Client: The target is the HTH-type transcriptional repressor YtrA from Faecalibacterium.

Target sequence: MGERFDMSRPIYAQIVERLKAKILAGVYPPSGHLDSVRDMAAAAGVNPNTMQRALAQLEAEGLVYTERTTGRFVTEDTALLEQLRDETARAMTAEYLEKMRGIGYGPAEAAKLMTGWETKESDSNE

Starting minibinder: SPDIQAQIAESAEALATALDAFKDAIERGDSREVLDRRAADVSRLLGELIRAVDQSDDTDPESPSVKTFDYLDNRANAYQMIANQ

Predicted starting complex, target first:
Amino acid sequence: MGERFDMSRPIYAQIVERLKAKILAGVYPPSGHLDSVRDMAAAAGVNPNTMQRALAQLEAEGLVYTERTTGRFVTEDTALLEQLRDETARAMTAEYLEKMRGIGYGPAEAAKLMTGWETKESDSNE
Amino acid sequence: SPDIQAQIAESAEALATALDAFKDAIERGDSREVLDRRAADVSRLLGELIRAVDQSDDTDPESPSVKTFDYLDNRANAYQMIANQ
Repeated sequence: MGERFDMSRPIYAQIVERLKAKILAGVYPPSGHLDSVRDMAAAAGVNPNTMQRALAQLEAEGLVYTERTTGRFVTEDTALLEQLRDETARAMTAEYLEKMRGIGYGPAEAAKLMTGWETKESDSNE
Repeated sequence: SPDIQAQIAESAEALATALDAFKDAIERGDSREVLDRRAADVSRLLGELIRAVDQSDDTDPESPSVKTFDYLDNRANAYQMIANQ
């Protein structure tokens, strides 16, 4: 049972994005131990080499580190995580505004839609 | 360098050949044992291609070598997903 991927983009890059999101959300907490490459690859339904490349990219970005005998861990650098969270949120906002512009919403109109949007207990209209 | 680019091309060709064989085995409905062997060959050759691209230190996403790797990696994962059904 694997993840669904956009086949028009590199799969390893999508894995990087998803793992980064889990780190930022605290699903993988700072200093937390990550599953083995084999187990992570199996859960995502991807080749272990593809998962390894994604993890290497995260390590190059400073988000994970490897202990020689115990595996991989999420960074202890909470300042980096805060900076990345802000950068990611800004990128997502830019993407939202670009897509809304493509269907005729200016920034003010797109923001007005967001301002009127509320989360309810059920998160459904019923 | 010319030497590493030739190595990348050779590794990519070997991987493409293994991917073709894996696809054919899937389409024929070959046994799980055969599919597992084909998947193992693809995995090994994917690792070889990754190492060659890493040695080139080419980080430009628009370079031919990076685009070639991205394409073949996506094929490998797509066929693996089909084989796992």

Consultant: All the structures and binding effects discussed here are computed, and none is measured.

Client: Does L46F give the binder better affinity than the starting design has?

Consultant: No, its predicted affinity is far poorer. L46, on the binder's second helix, rests against target N47 and N49. With phenylalanine there, the binder has no reliable placement on the target. The rigid ring may be too bulky for a space that accommodates leucine. The start remains the working design.

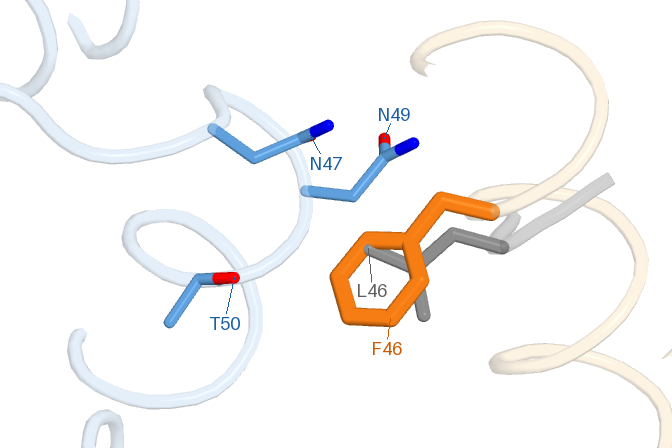
L46F beside target N47, N49 and T50, with the old side chain gray, the new one orange and target residues blue. These views use one predicted model apiece and draw its polar contacts as dashes; the discussion ignores those that don't recur across predictions.

Client: Does a variant with D70Y and N74F gain or lose affinity?

Consultant: It is predicted to lose affinity. On the binder's third helix, D70 lies against target P10, while N74 hydrogen-bonds to the backbone of target loop residues M7, R9 and I11. The variant's binding geometry is uncertain. Phenylalanine cannot supply those hydrogen bonds, a plausible cause, though the substitutions' effects cannot be separated.

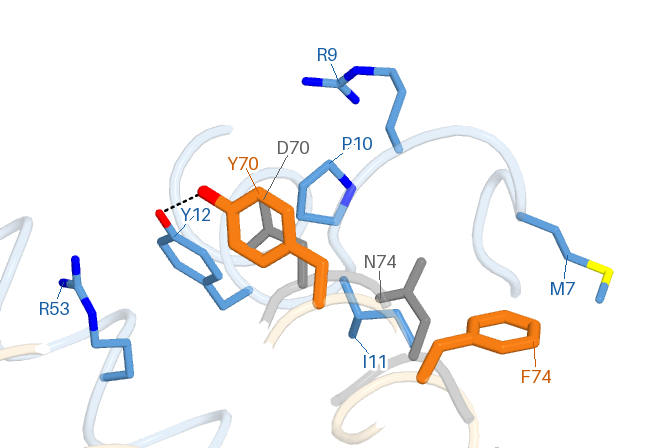
D70Y and N74F with target M7, R9, P10, I11, Y12 and R53.

Client: Tell me whether N77L leaves binding better or worse.

Consultant: Far worse, by prediction. Binder N77, also on the third helix, nestles against target I11 and V46 and hydrogen-bonds to T50 and the backbone of N47. No dependable complex emerges with leucine. It is similar in size but nonpolar, which suggests that filling this space is not enough without the hydrogen bonds.

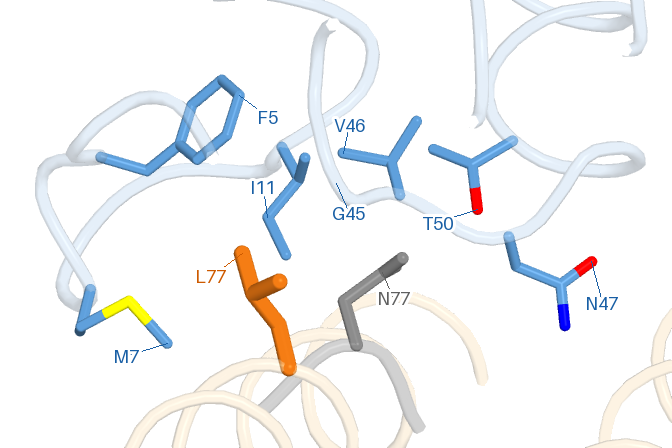
N77L among target residues including I11, V46, N47 and T50.

Client: What is the verdict on N74E?

Consultant: Strongly detrimental to predicted binding, with no clear docking arrangement. The amide of binder N74 can both donate and accept hydrogen bonds along the target's loop backbone. Glutamate is longer and only accepts, so it probably presents negative charge to carbonyl oxygens that need a donor.

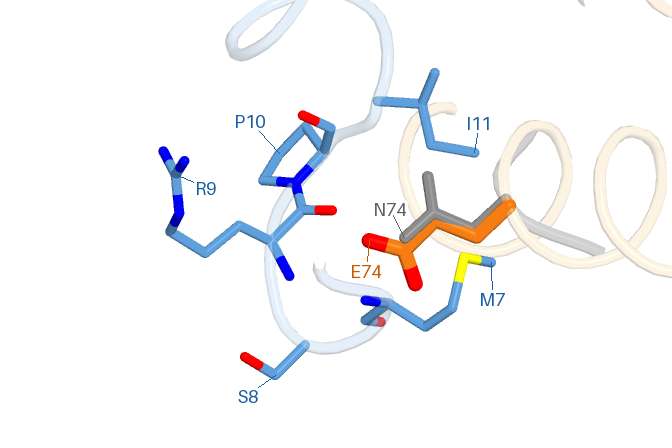
N74E laid onto the working design's pose, beside target M7 through I11.

Client: Is N77R deleterious to binding?

Consultant: Yes, it is predicted to be severely deleterious, and the binder's placement becomes uncertain. Arginine can donate hydrogen bonds, but its long, charged side chain probably cannot fit where asparagine sits against target I11 and V46.

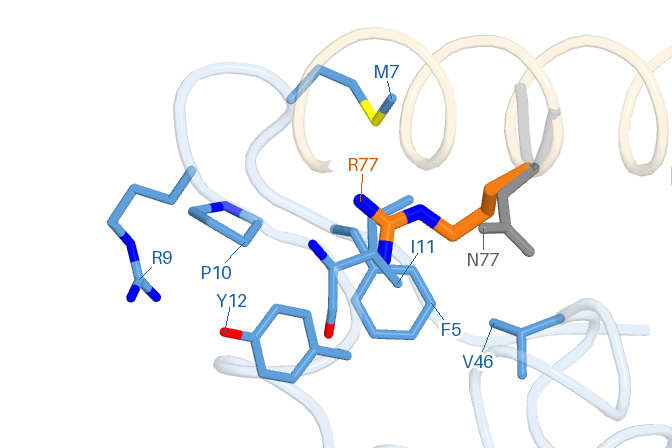
N77R laid onto the working design's pose, near target F5, M7, I11 and V46.

Client: I'm worried D73Q might wreck binding. Should I be?

Consultant: Yes, binding is predicted to worsen sharply. D73, on the binder's third helix, touches target T50 and hydrogen-bonds to it. Glutamine yields no trustworthy pose to inspect. It adds length and removes the negative charge, and either change could upset that bond.

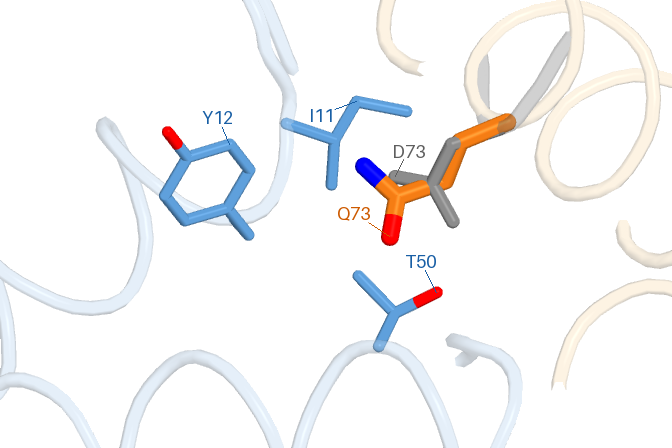
D73Q laid onto the working design's pose, with target I11, Y12 and T50.

Client: Do A39L and A52L together give better affinity than the working design has?

Consultant: Yes, far better predicted affinity, and this variant becomes the working design. Both positions are on the binder's second helix, and neither alanine has a lasting target contact. L39 only grazes target N47, and L52 still makes no consistent contact.

Elsewhere, binder I50 shifts from target N49 to R53, binder D70 gains a salt bridge to target R53, and binder Q80 gains a hydrogen bond to the backbone of target V46. The leucines may adjust how the helices sit, but their own contacts do not explain the gain, and neither can be credited alone.

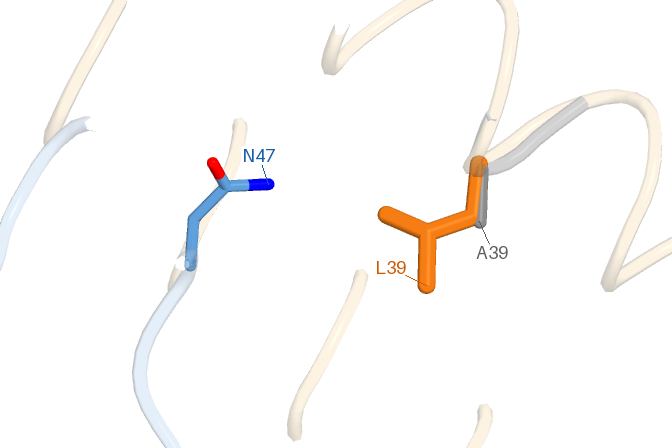
A39L beside target N47.

Client: Explain whether adding S43D and N74Q gains or loses affinity.

Consultant: It loses a great deal of predicted affinity. S43, on the binder's second helix, hydrogen-bonds to target N47 and, through its own backbone, to target N49. The variant has no well-defined bound arrangement. Aspartate brings charge to that neutral pair, while glutamine keeps the amide of binder N74 but may overshoot the target's loop backbone. Either could be responsible.

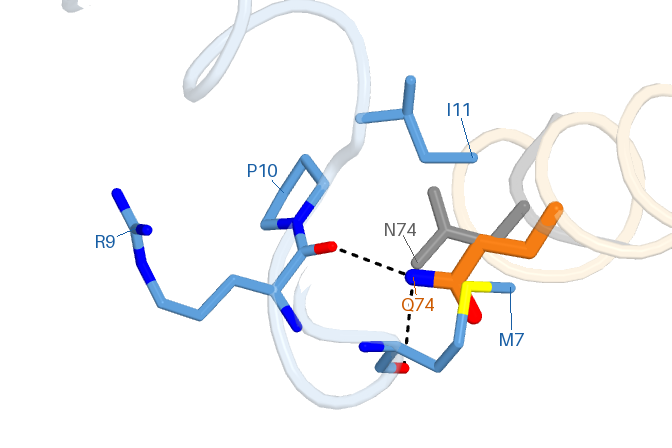
N74Q with target M7, R9, P10 and I11.

Client: Does N74L leave the binder binding better or worse?

Consultant: Much worse, according to the prediction. Leucine touches target M7 but gives up the hydrogen bonds to the backbone of M7, R9 and I11. The salt bridge from binder D70 to target R53 also disappears. Along with the other substitutions here, this suggests that the loop needs a short amide more than a hydrophobic neighbor.

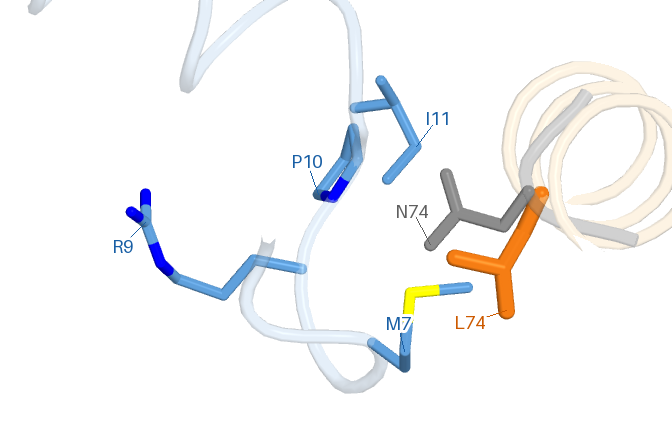
N74L beside target M7, R9, P10 and I11.

Client: Your verdict on I50L with N77D?

Consultant: Highly detrimental to modelled binding. Binder L50 leans on target R53 just as isoleucine does. Binder D77 still contacts target I11 and V46, keeps the hydrogen bonds to T50 and the N47 backbone, and adds packing against T50. These contacts do not account for the loss, though the new charge is a suspect.

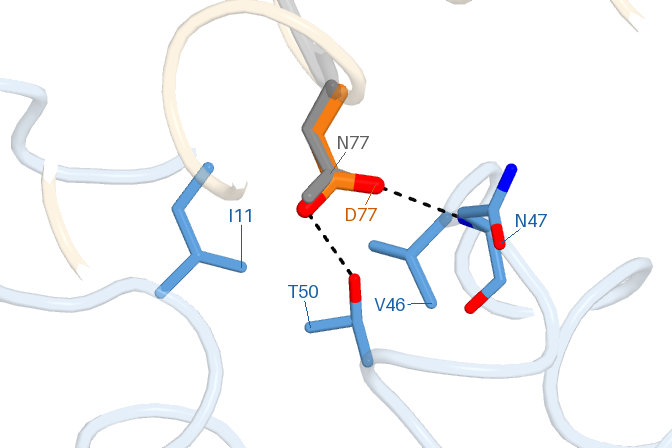
N77D with target I11, V46, N47 and T50.

Client: Is N77D deleterious on its own?

Consultant: Yes, it is enough for a large predicted loss. Aspartate again retains asparagine's contacts, while binder I50 moves from target R53 to N49. The likely cost is stripping water from a charged group to seat it beside the target's nonpolar I11 and V46. Similar contacts need not mean similar energy.

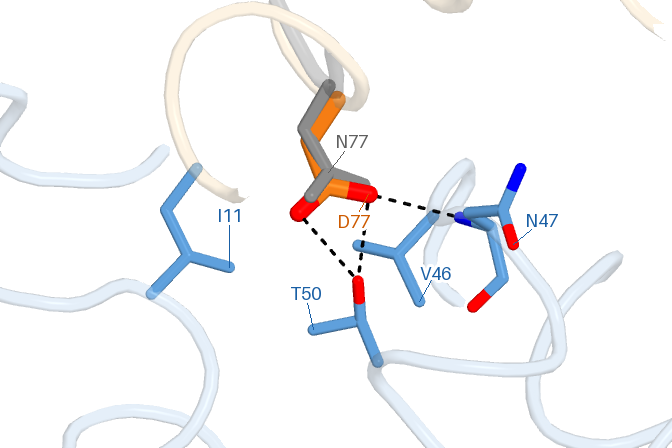
N77D as a single substitution, beside target I11, V46, N47 and T50.

Client: Should I worry that F69L will wreck binding?

Consultant: No, it is expected to enhance binding, and it joins the working design. At this position on the binder's third helix, both phenylalanine and leucine lie against target R53. With leucine, binder D73 gains a salt bridge to that arginine, binder I50 adds contact with target N49, and binder N74 adds contact with target P10. The smaller side chain may let its neighbors settle closer to the target.

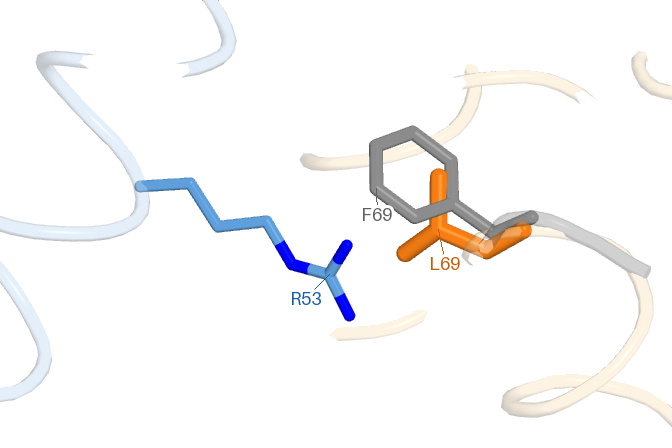
F69L beside target R53.

Client: Does D70I improve on the working design's affinity?

Consultant: No, computed affinity is poorer. Isoleucine keeps the contact with target P10 but cannot form aspartate's salt bridge to target R53, and binder D73 loses its bridge too. Binder A78 and M81 pick up contacts with target M7, while binder N74 loses packing on that loop. The new hydrophobic contacts apparently do not make up for the lost charge pairing.

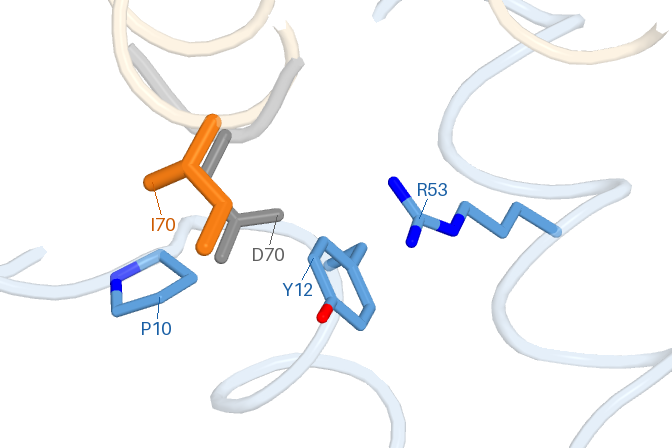
D70I with target P10, Y12 and R53.

Client: Does the variant with L46Q and D73L gain or lose affinity?

Consultant: It is predicted to lose heavily. Binder Q46 still meets target N49 but no longer rests on N47. Binder L73 only brushes target T50 and R53, where aspartate makes a hydrogen bond and a salt bridge. Losing those bonds is a plausible cause, consistent with D73Q, but L46Q may contribute.

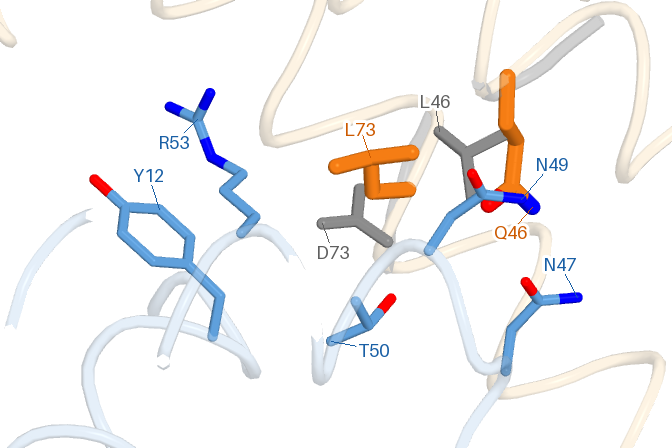
L46Q and D73L with target Y12, N47, N49, T50 and R53.

Client: Is binding better or worse with I50E and L69E?

Consultant: Far worse in the prediction, with no convincing placement on the target. Binder I50 and L69 both lie against target R53, and I50 also meets target N49. Glutamates might seem natural partners for arginine, but they remove hydrophobic packing and may crowd negative charge near binder D70 and D73. Their separate effects are unknown.

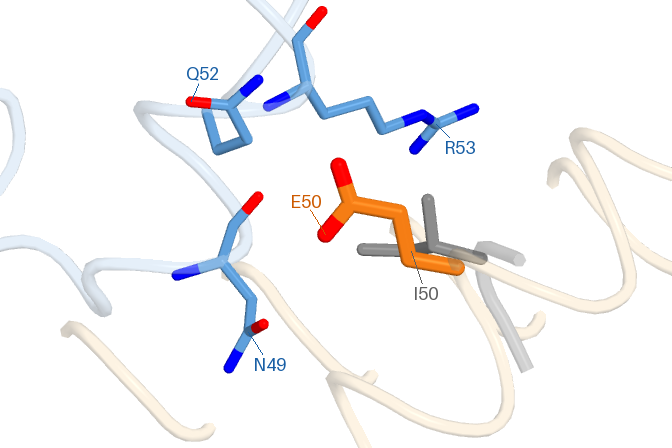
I50E laid onto the working design's pose, near target N49, Q52 and R53.

Client: What is the verdict on V66E with N77F?

Consultant: Very detrimental to predicted binding. V66, on the binder's third helix, hardly reaches target R53, whereas E66 forms a salt bridge to it, as does binder D54. Meanwhile binder D70 loses its bridge to that arginine, and binder L69 its packing. Binder F77 spreads over target F5, M7, I11, G45 and V46 but forfeits the hydrogen bonds to N47 and T50. That sacrifice may outweigh the added contacts, although neither substitution is isolated.

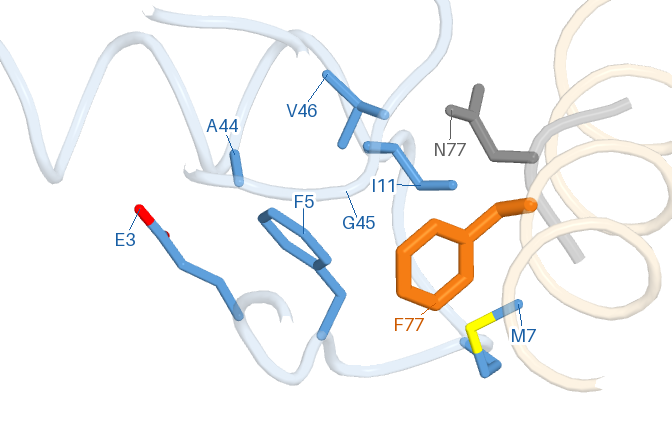
N77F among target residues including F5, M7, I11, G45 and V46.

Client: Which design comes out best overall?

Consultant: The one carrying A39L, A52L and F69L, which is predicted to bind far better than the start and has a confidently modelled interface.

Its sequence is: SPDIQAQIAESAEALATALDAFKDAIERGDSREVLDRRLADVSRLLGELIRLVDQSDDTDPESPSVKTLDYLDNRANAYQMIANQ

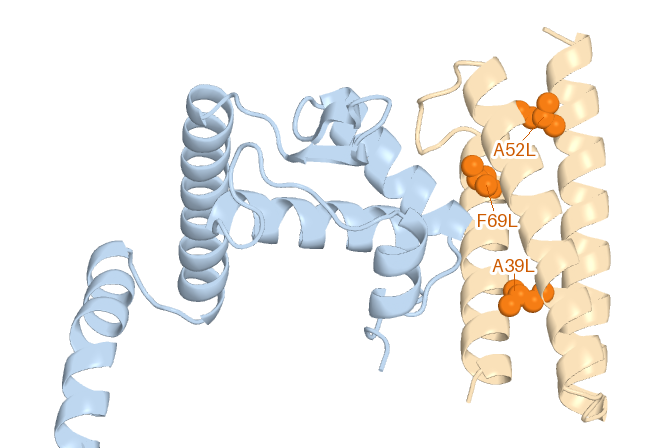
The whole final complex, with the target pale blue, the binder pale orange and the side chains that differ from the start as orange spheres.

Client: What does this target want from a binder?

Consultant: The predictions favor short polar side chains along the binder's third helix. Asparagine at 74 bonds to the target backbone at M7, R9 and I11, and asparagine at 77 bonds to target T50 and the N47 backbone. Aspartates at 70 and 73 pair with target R53, with the latter also holding target T50. Further along, binder Q80 bonds to target V46 and N47, and binder M81 rests on target F5.

Around these, the predictions favor serine at binder position 43 and aliphatic side chains at 46, 50 and 69, covering target N47, N49 and R53. Leucines at binder positions 39 and 52 are favored as a pair, perhaps indirectly.

They argue against changing the length, charge or polarity of either asparagine, putting an aromatic ring at binder position 46, removing either aspartate, or exchanging the hydrophobic pair beside target R53 for glutamates.